# Fitting a nanobody to an Acetobacteraceae methyltransferase

The starting design is a 115-residue nanobody (VHH) that has no clearly defined position on its target, a methyltransferase from Acetobacteraceae. Every structure here is modelled, and every verdict on binding is a prediction drawn from the modelled interface, not a measurement.

Target sequence: MINSAEYWEKRYKRGRNSGSGSYGRLARFKADVINRVIAETRAASLMDFGCGDGNQLSLMTPLPYVGLDVSRTALAALRARFADQPLYRFLHPDDLPGNLRCDITVSGDVIYHLVEDEVFETYMEDLFQHALRFVVIYSSNHEEPYTGSHIRHRRFTDFIAARFPEWRRVLHIPNPYPWDPARKTETTFSDFHIFAAPAQAGAG

Starting nanobody: QVQLVESGGGLVQAGGSLRLSCAASGFSISDYNMAWYRQAPGKEREWVAAIRDDGDITKYADSVKGRFTISRDNAKNTVYLQMNSLKPEDTAVYYCYVFINIVYWGQGTQVTVSA

A model of the two together, with the target as the first chain:
């Protein structure tokens, strides 16, 4: 019954708020990890699967960037906010060329919002298909009974192991602000999980 | 076949100027944003400057603002980096960059700024 894309478009129109992860220490933690990954991998490009209102992007090291979102409202705002940035592009997934690829693809706080199995599976396939070297995921990673809300926690690492066995998790970075439902704006249930493509010499 | 060939590097005294060129083939630079990166010995490759495909928007790293200018000549399919008031810290291999379906790099041109 719930259509995740339709639900998220309504939230962006209604709230324009990126949610609790946009403030202070949570946004800084995400930026610090992503910026370190960019630096250590020497990434020349990054594709962001669910770029939201662009606050997270404003904290990142500048590099060629493709921001994807299903919300055309969010995309219009992003193009206006970053109109003077020649390194940044913002696309709806329907406009994403199949052969467009970046060194790194990023999914930050998106996976648990993809409540339909088919939407989740298509999203995960696109996330890996468009990555040349690394996939960076910031999400919860556990299974619990789905209640019909706009949130469905999944053990996505099991899905990756089954569907993309050639990709190897090379890093797991726990967040420093463990989830507390009484302090939603200052805590998170997400950790970083970083996967490396098979190296040509090491593909095995 | 996408190729980027940089030229114009060399040895220059501090305070001097150089103009780097990036000759592109296999695509039209009028269709893509272009950029310059550099890599000093023992350091990470870093972004220096970028120019939008229509030439209206340019952006620069803080370390080079006011000293470097990126430009393009679509008729020659060439991107330029004018480097003025050069400092020893600008010593690096400079790379031309384009993002088409994937990222393409040139071979690089050495710039050495002596004190």
């Amino acid at each position: 019954m719930i259509n995740s894309a339709e639900y998220w478009e309504k939230r962006y129109k209604r709230g324009r708020n990126s949610g609790s992860g946009s403030y202070g220490r949570l946004a800084r933690f995400k930026a610090d990890v992503i910026n370190r990954v960019i630096a250590e991998t020497r990434a020349a490009s990054l594709m962001d699967f669910g770029c939201g209102d662009g606050n997270q992007l404003s904290l990142m090291t500048p590099l060629p960037y493709v921001g994807l979102d299903v919300s055309r409202t969010a995309l219009a705002a992003l193009r206006a906010r970053f109109a003077d940035q020649p390194l940044y592009r913002f696309l709806h997934p329907d406009d994403l060329p199949g052969n467009l690829r970046c060194d790194i693809t990023v999914s930050g706080d998106v996976i648990y919002h993809l409540v339909e199995d088919e939407v989740f599976e298509t999203y995960m396939e696109d996330l890996f298909q468009h990555a040349l070297r690394f996939v960076v995921i910031y999400s919860s990673n556990h299974e619990e009974p789905y209640t019909g809300s706009h949130i469905r926690h999944r053990r996505f690492t099991d899905f990756i192991a089954a569907r993309f066995p050639e990709w190897r998790r090379v890093l797991h970075i726990p967040n420093p602000y463990p989830w507390d439902p009484a302090r939603k704006t200052e805590t998170t249930f997400s950790d970083f999980h970083i996967f490396a493509a098979p190296a040509q010499a090491g593909a095995g | 076949q996408v190729q980027l060939v940089e030229s114009g590097g060399g040895l220059v005294q501090a305070g001097g100027s150089l103009r780097l060129s990036c000759a592109a083939s296999g695509f039209s630079i009028s269709d893509y944003n272009m950029a310059w990166y550099r890599q000093a010995p023992g350091k990470e490759r870093e972004w220096v400057a970028a120019i939008r495909d229509d030439g209206d928007i340019t952006k620069y790293a803080d370390s080079v603002k006011g000293r470097f200018t990126i430009s393009r000549d679509n008729a020659k399919n060439t991107v330029y980096l004018q480097m003025n008031s050069l400092k020893p810290e600008d010593t690096a291999v400079y790379y031309c960059y384009v993002f088409i379906n994937i990222v393409y790099w040139g071979q690089g041109t050495q710039v050495t700024v002596s004190a």

Residues are numbered sequentially along each chain, not by an antibody scheme. Each trial mutates the best design so far, called the template, and is compared with it.

## The CDR2 and CDR1 face

Trial 1. In what direction, if any, would I51P move predicted binding to the target?

Result: Downward. Neither the template nor this CDR2 variant settles into a reliable position, so contacts cannot explain the drop. Proline removes a backbone hydrogen-bond donor and restricts the chain, which may distort this stretch of the binder.

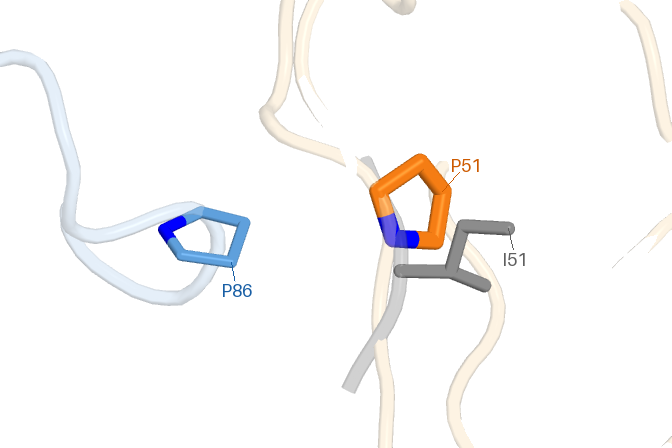
I51P near target Pro86, with the old side chain in gray, the new one in orange and the target in blue. Here and below, any dashes link polar atoms that lie close in one sampled model; the discussion ignores those that don't recur across predictions.

Trial 2. Which direction does the predicted affinity move with A50L?

Result: Downward. Again, neither design has a placement clear enough to read contacts from. Leucine is much bulkier than the binder's Ala50, and this CDR2 position may lack room for it. The starting design remains the template.

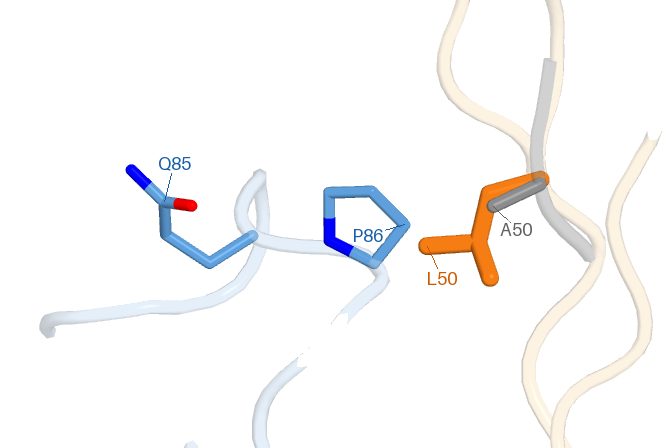
A50L near target Gln85 and Pro86, with the old binder laid onto the new pose.

Trial 3. Rank N33S against the template: which is predicted to bind more strongly?

Result: The variant appears stronger. The binder now takes a defined position, with Ser33 of CDR1 hydrogen-bonded to the backbone of target Pro86. Serine is shorter than asparagine and may offer its hydroxyl while letting this target loop come close. N33S is carried forward.

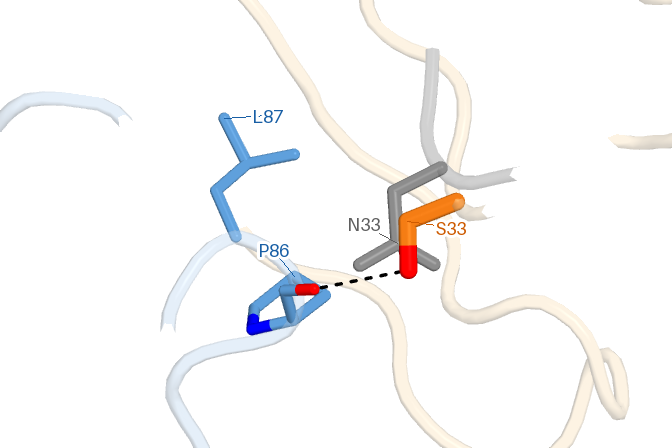
N33S beside target Pro86 and Leu87.

## Around CDR3

Trial 4. In what direction, if any, would I102M move modelled binding?

Result: Downward. Binder Ile102 rests against target Leu132 in a hydrophobic pairing, whereas the methionine variant cannot be placed with confidence. Methionine is hydrophobic too, so its greater length and flexibility are the more likely problem.

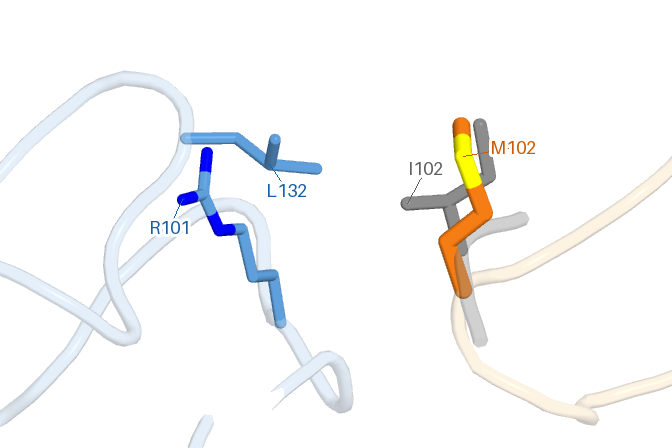
I102M beside target Arg101 and Leu132.

Trial 5. Which direction does the computed affinity move with N101T?

Result: Downward. Like Asn101, the binder's Thr101 lies against target Asn99 and forms a backbone-to-backbone hydrogen bond with target Arg101, so the local contacts do not explain the decline. Elsewhere, binder Lys59 stops touching target Gln85, which may reflect a small shift in how the nanobody sits.

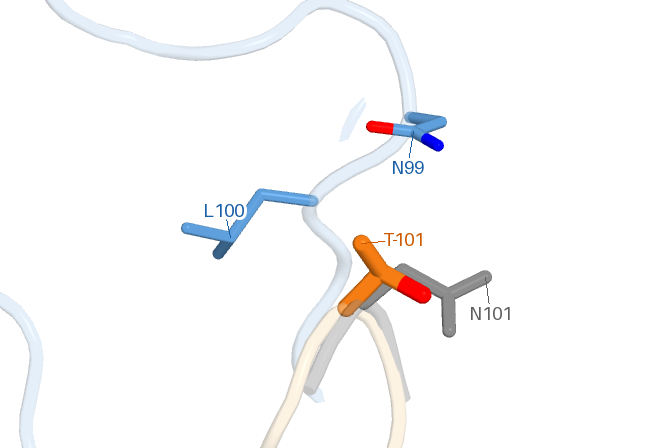
N101T beside target Asn99 and Leu100.

Trial 6. Rank F99L against the template: which is expected to bind more strongly?

Result: The variant, by a wide margin. Binder Phe99 spreads across target Ser45, Val66, Leu100, Arg101 and Cys102, while Leu99 keeps only the hydrophobic contact with Leu100. Touching more of the target need not mean fitting it better. The rigid ring may crowd this spot, with leucine letting the surrounding interface settle. F99L joins N33S in the template.

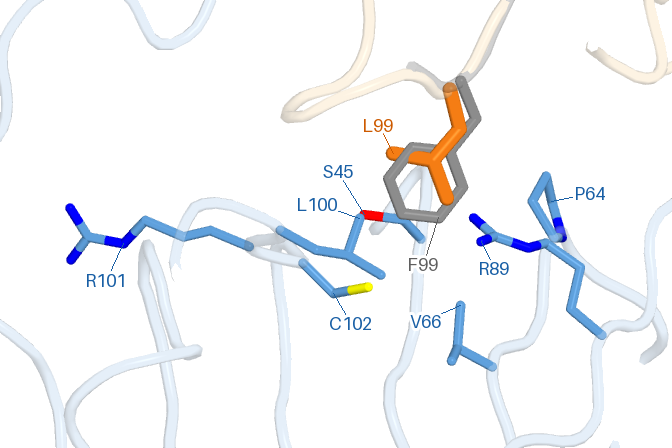
F99L among target residues including Ser45, Val66, Leu100, Arg101 and Cys102.

Trial 7. In what direction, if any, would Y97S move predicted binding?

Result: Downward. Binder Tyr97 hydrogen-bonds to the backbone of target Ala44 and leans on target Pro64. Serine also has a hydroxyl but probably lacks the reach, and it makes no lasting contact.

The change spreads, too. Binder Ala35 leaves target Leu87, and the binder's framework residue Glu44 loses both its packing and its salt bridge with target Arg42. New contacts from binder Trp47 to target Leu87 and from binder Leu99 to target Pro64 do not make up the difference.

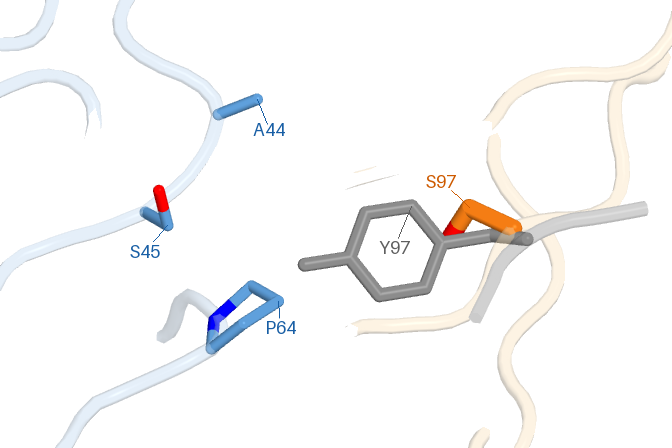
Y97S beside target Ala44, Ser45 and Pro64.

Trial 8. Which direction does the predicted affinity move with D31G+D53E+N101D?

Result: Upward. Binder positions 31 and 53 have no stable contact with the target before or after. Binder Asp101 keeps the packing against target Asn99 and the backbone hydrogen bond with target Arg101, while binder Arg52 loses a hydrogen bond to the backbone of target Ala83.

These contacts do not account for the gain. A negative charge near target Arg101 might help, but no mutation is tested alone, so none can take the credit. All three enter the template.

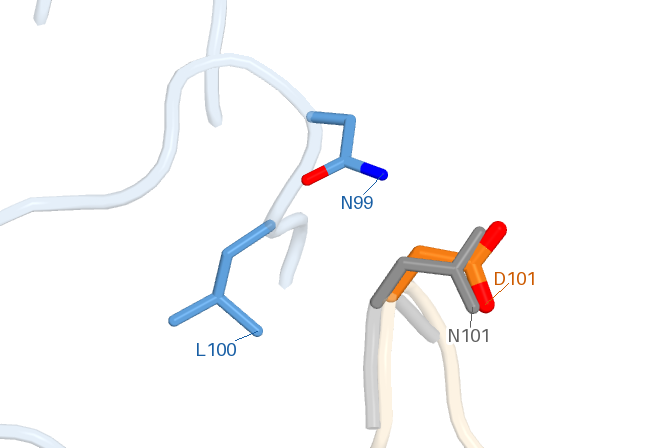
N101D beside target Asn99 and Leu100.

## Across the CDRs: target Pro86, Leu132 and Ala44

Trial 9. Rank R52L against the template: which is modelled as the stronger binder?

Result: The template, by far. Binder Arg52 lies against target Pro86, and with leucine there the complex loses its defined arrangement. Leucine can pack against proline in principle, which suggests that arginine's length or charge matters here.

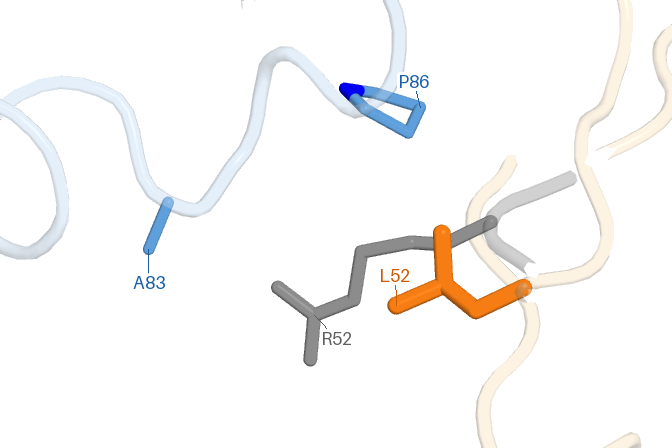
R52L near target Ala83 and Pro86.

Trial 10. In what direction, if any, would I102T move computed binding?

Result: No direction; it stays about the same. Binder Ile102 packs against target Leu132, whereas Thr102 only grazes Leu132 and target Arg101. Binder Leu99 picks up a contact with target Ser45. Threonine branches near the backbone as isoleucine does, so a compact shape may count for more here than firm hydrophobic contact. The template keeps Ile102.

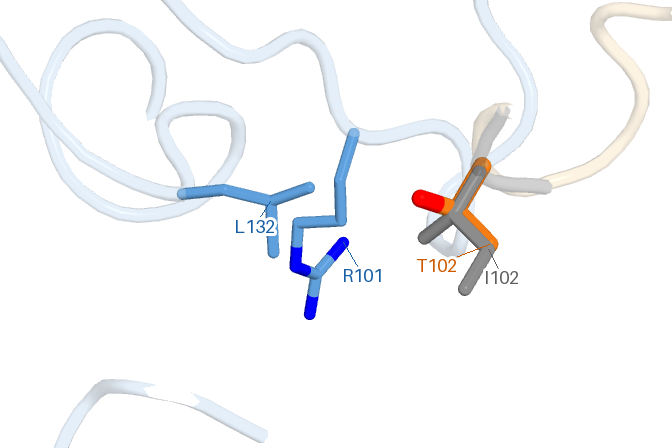
I102T beside target Arg101 and Leu132.

Trial 11. Which direction does the expected affinity move with Y97L+I102K+V103M?

Result: Sharply downward. Binder Leu97 lacks tyrosine's hydrogen bond to target Ala44 and hardly reaches target Pro64. Binder Lys102 trades packing against target Leu132 for glancing contact with it and with the like-charged target Arg101. Binder Met103 keeps valine's contact with target Ala44 and extends to Ser45 and Pro64, and binder Arg52 regains its hydrogen bond to target Ala83.

Given trial 7, losing Tyr97 plausibly contributes, but the effects of the three mutations cannot be separated.

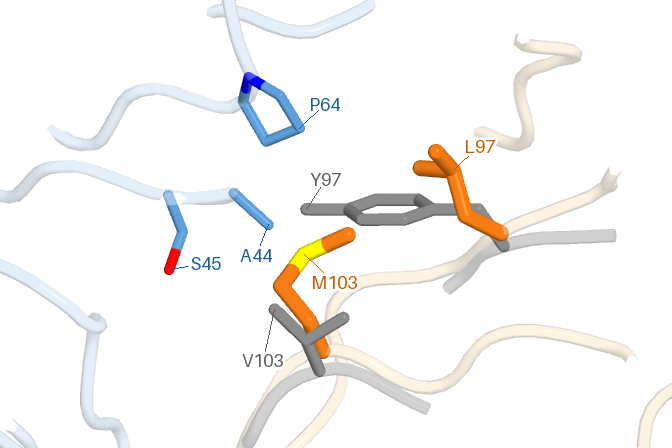
V103M and Y97L beside target Ala44, Ser45 and Pro64.

Trial 12. Rank A35L+I51P+R52G against the template: which is predicted to bind more strongly?

Result: The template, by a large margin. In it, binder Ala35 sits against target Leu87, while binder Ile51 brushes target Pro86 and binder Arg52 packs against it. The variant has no dependable placement. Added bulk at 35, a constrained backbone at 51 and a missing side chain at 52 could each disturb the surface that receives this target loop.

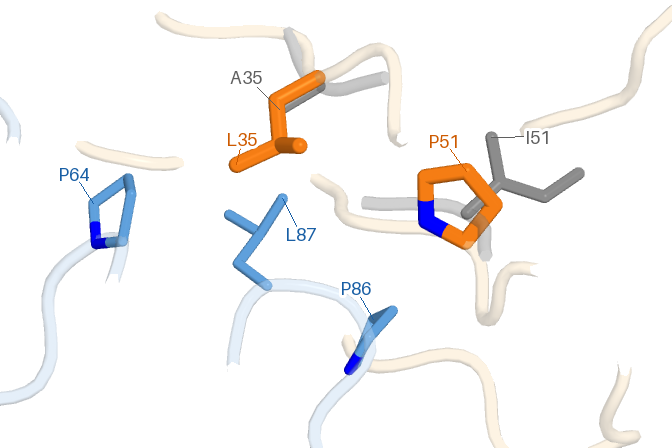
A35L and I51P near target Pro64, Pro86 and Leu87, with the variant laid onto the template's pose.

Trial 13. In what direction, if any, would I51V move modelled binding?

Result: It stays essentially put. Isoleucine and valine at binder position 51 both just skim target Pro86. Unlike proline, valine preserves a branched hydrophobic side chain and an ordinary backbone, which may be all this position needs. The template keeps Ile51.

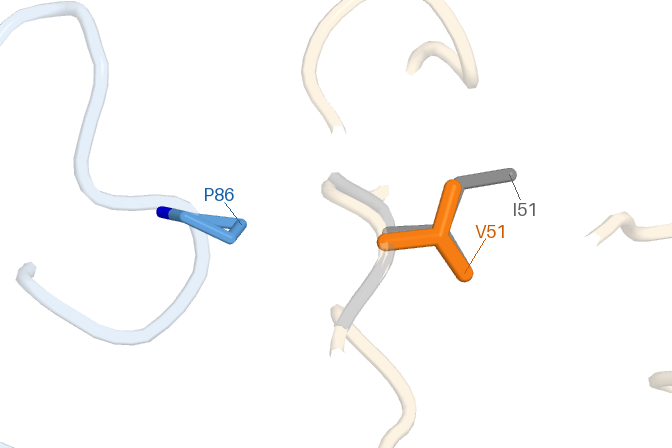
I51V near target Pro86.

Trial 14. Which direction does the predicted affinity move with V103A?

Result: Nowhere to speak of. Binder Val103 rests on target Ala44, which the smaller Ala103 scarcely reaches, and binder Leu99 gains contact with target Ser45. Valine's packing seems either minor or easily offset. The template is unchanged.

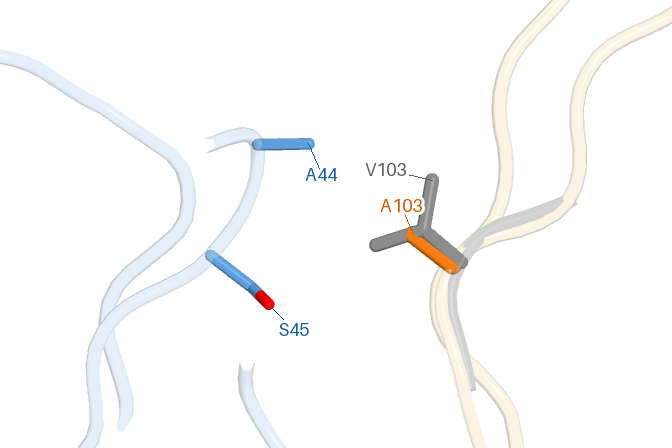
V103A beside target Ala44 and Ser45.

Trial 15. Rank Y97S against the template, which now includes the mutations of trial 8: which is expected to bind more strongly?

Result: The template. Binder Ser97 again gives up tyrosine's hold on target Ala44 and Pro64. Binder Ala35 parts from target Leu87, binder Arg52 parts from target Pro86, and the salt bridge between binder Glu44 and target Arg42 breaks. Binder Ser33, Trp47 and Leu99 gain packing against target Pro86, Leu87 and Pro64, respectively. A similar rearrangement in two backgrounds suggests that Tyr97 helps orient the whole nanobody.

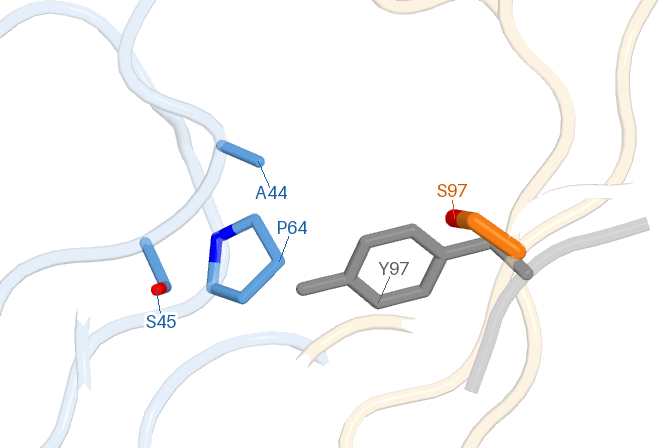
Y97S with target Ala44, Ser45 and Pro64.

## The target loops at Asp84 and Leu100

Trial 16. In what direction, if any, would K59V move predicted binding?

Result: Steeply downward. Binder Lys59 in CDR2 forms a salt bridge with target Asp84 and lies along target Gln85 and Pro86. Short, uncharged valine retains only the Pro86 contact. Lysine probably suits this loop because it combines a long hydrocarbon stem for packing with a positive tip for the aspartate.

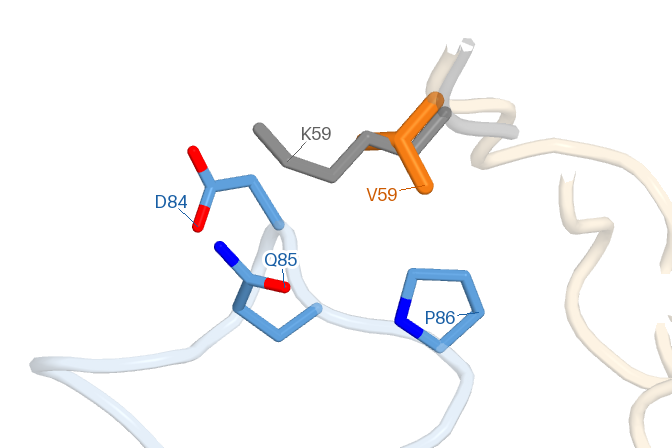
K59V beside target Asp84, Gln85 and Pro86.

Trial 17. Which direction does the computed affinity move with S33L?

Result: Far downward. Binder Leu33 replaces serine's hydrogen bond to the target Pro86 backbone with packing against Pro86 and Leu87. Target Leu87 now meets binder Trp47 instead of Ala35, and the salt bridges from binder Glu44 to target Arg42 and from binder Lys59 to target Asp84 disappear. The larger side chain seems to push the partners out of alignment.

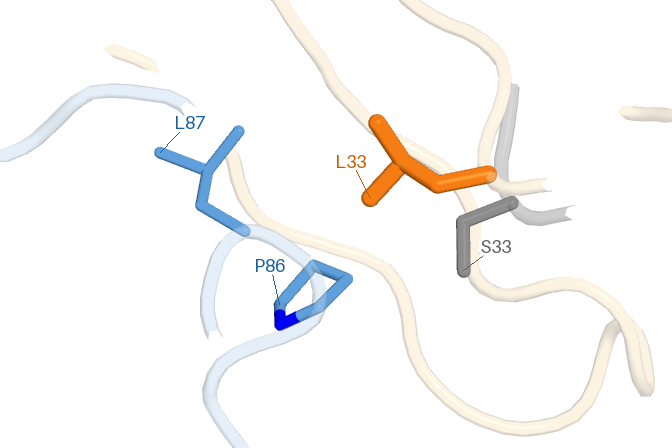
S33L beside target Pro86 and Leu87.

Trial 18. Rank L99I against the template: which is predicted to bind more strongly?

Result: The template, by far. Binder Leu99 nestles against target Leu100, but the isoleucine variant finds no reliable position. The two side chains are the same size and differ in where they branch, so this site appears to be selective for shape.

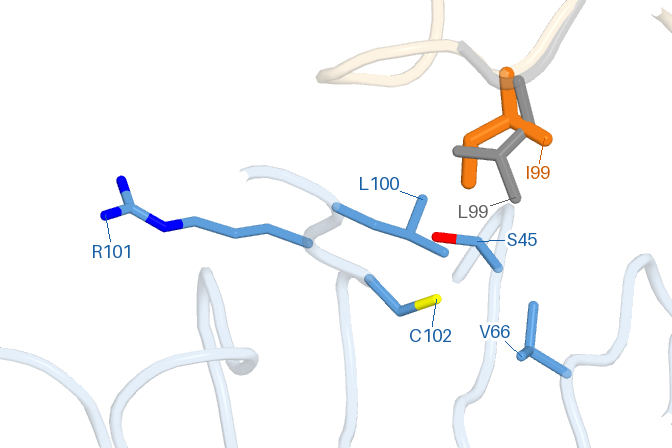
L99I near target Ser45, Val66, Leu100, Arg101 and Cys102, with the variant laid onto the template's pose.

## The whole interface

The best design is the template from trial 8, carrying D31G+N33S+D53E+F99L+N101D. It has a confidently modelled interface and is predicted to bind far more strongly than the start.

Its sequence: QVQLVESGGGLVQAGGSLRLSCAASGFSISGYSMAWYRQAPGKEREWVAAIREDGDITKYADSVKGRFTISRDNAKNTVYLQMNSLKPEDTAVYYCYVLIDIVYWGQGTQVTVSA

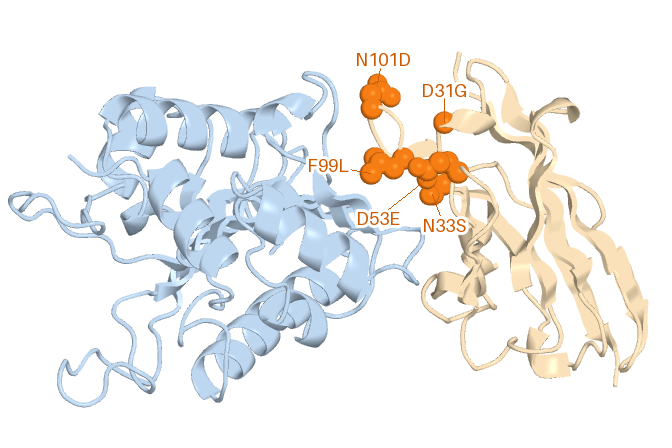
The final complex, with the target in pale blue, the binder in pale orange and the side chains that differ from the start as orange spheres.

Along the target loop from Asp84 to Leu87, the predictions favor small binder side chains beside long, positively charged ones. Ser33 hydrogen-bonds to the loop's backbone, Ala35 and Ala50 pack against Leu87, Arg52 and Ile57 meet Pro86, and Lys59 pairs with Asp84.

In CDR3, they favor tyrosine at 97, with the reach to engage both target Ala44 and Pro64, and leucine at 99 against target Leu100. Binder Asp101 pairs its backbone with that of target Arg101, although its own share of the gain is unknown. Outside the CDRs, binder Glu44 adds a salt bridge with target Arg42. There is some latitude at binder positions 51, 102 and 103, where valine, threonine and alanine, respectively, each leave predicted binding about level.

The predictions argue against bulk at binder positions 33 and 50, proline at 51, hydrophobic replacements for Arg52 or Lys59, loss of Tyr97, phenylalanine or isoleucine at 99, threonine at 101 and methionine at 102. Overall, they favor side chains whose shape preserves the hydrogen bonds and salt bridges over larger ones that merely touch more of the target.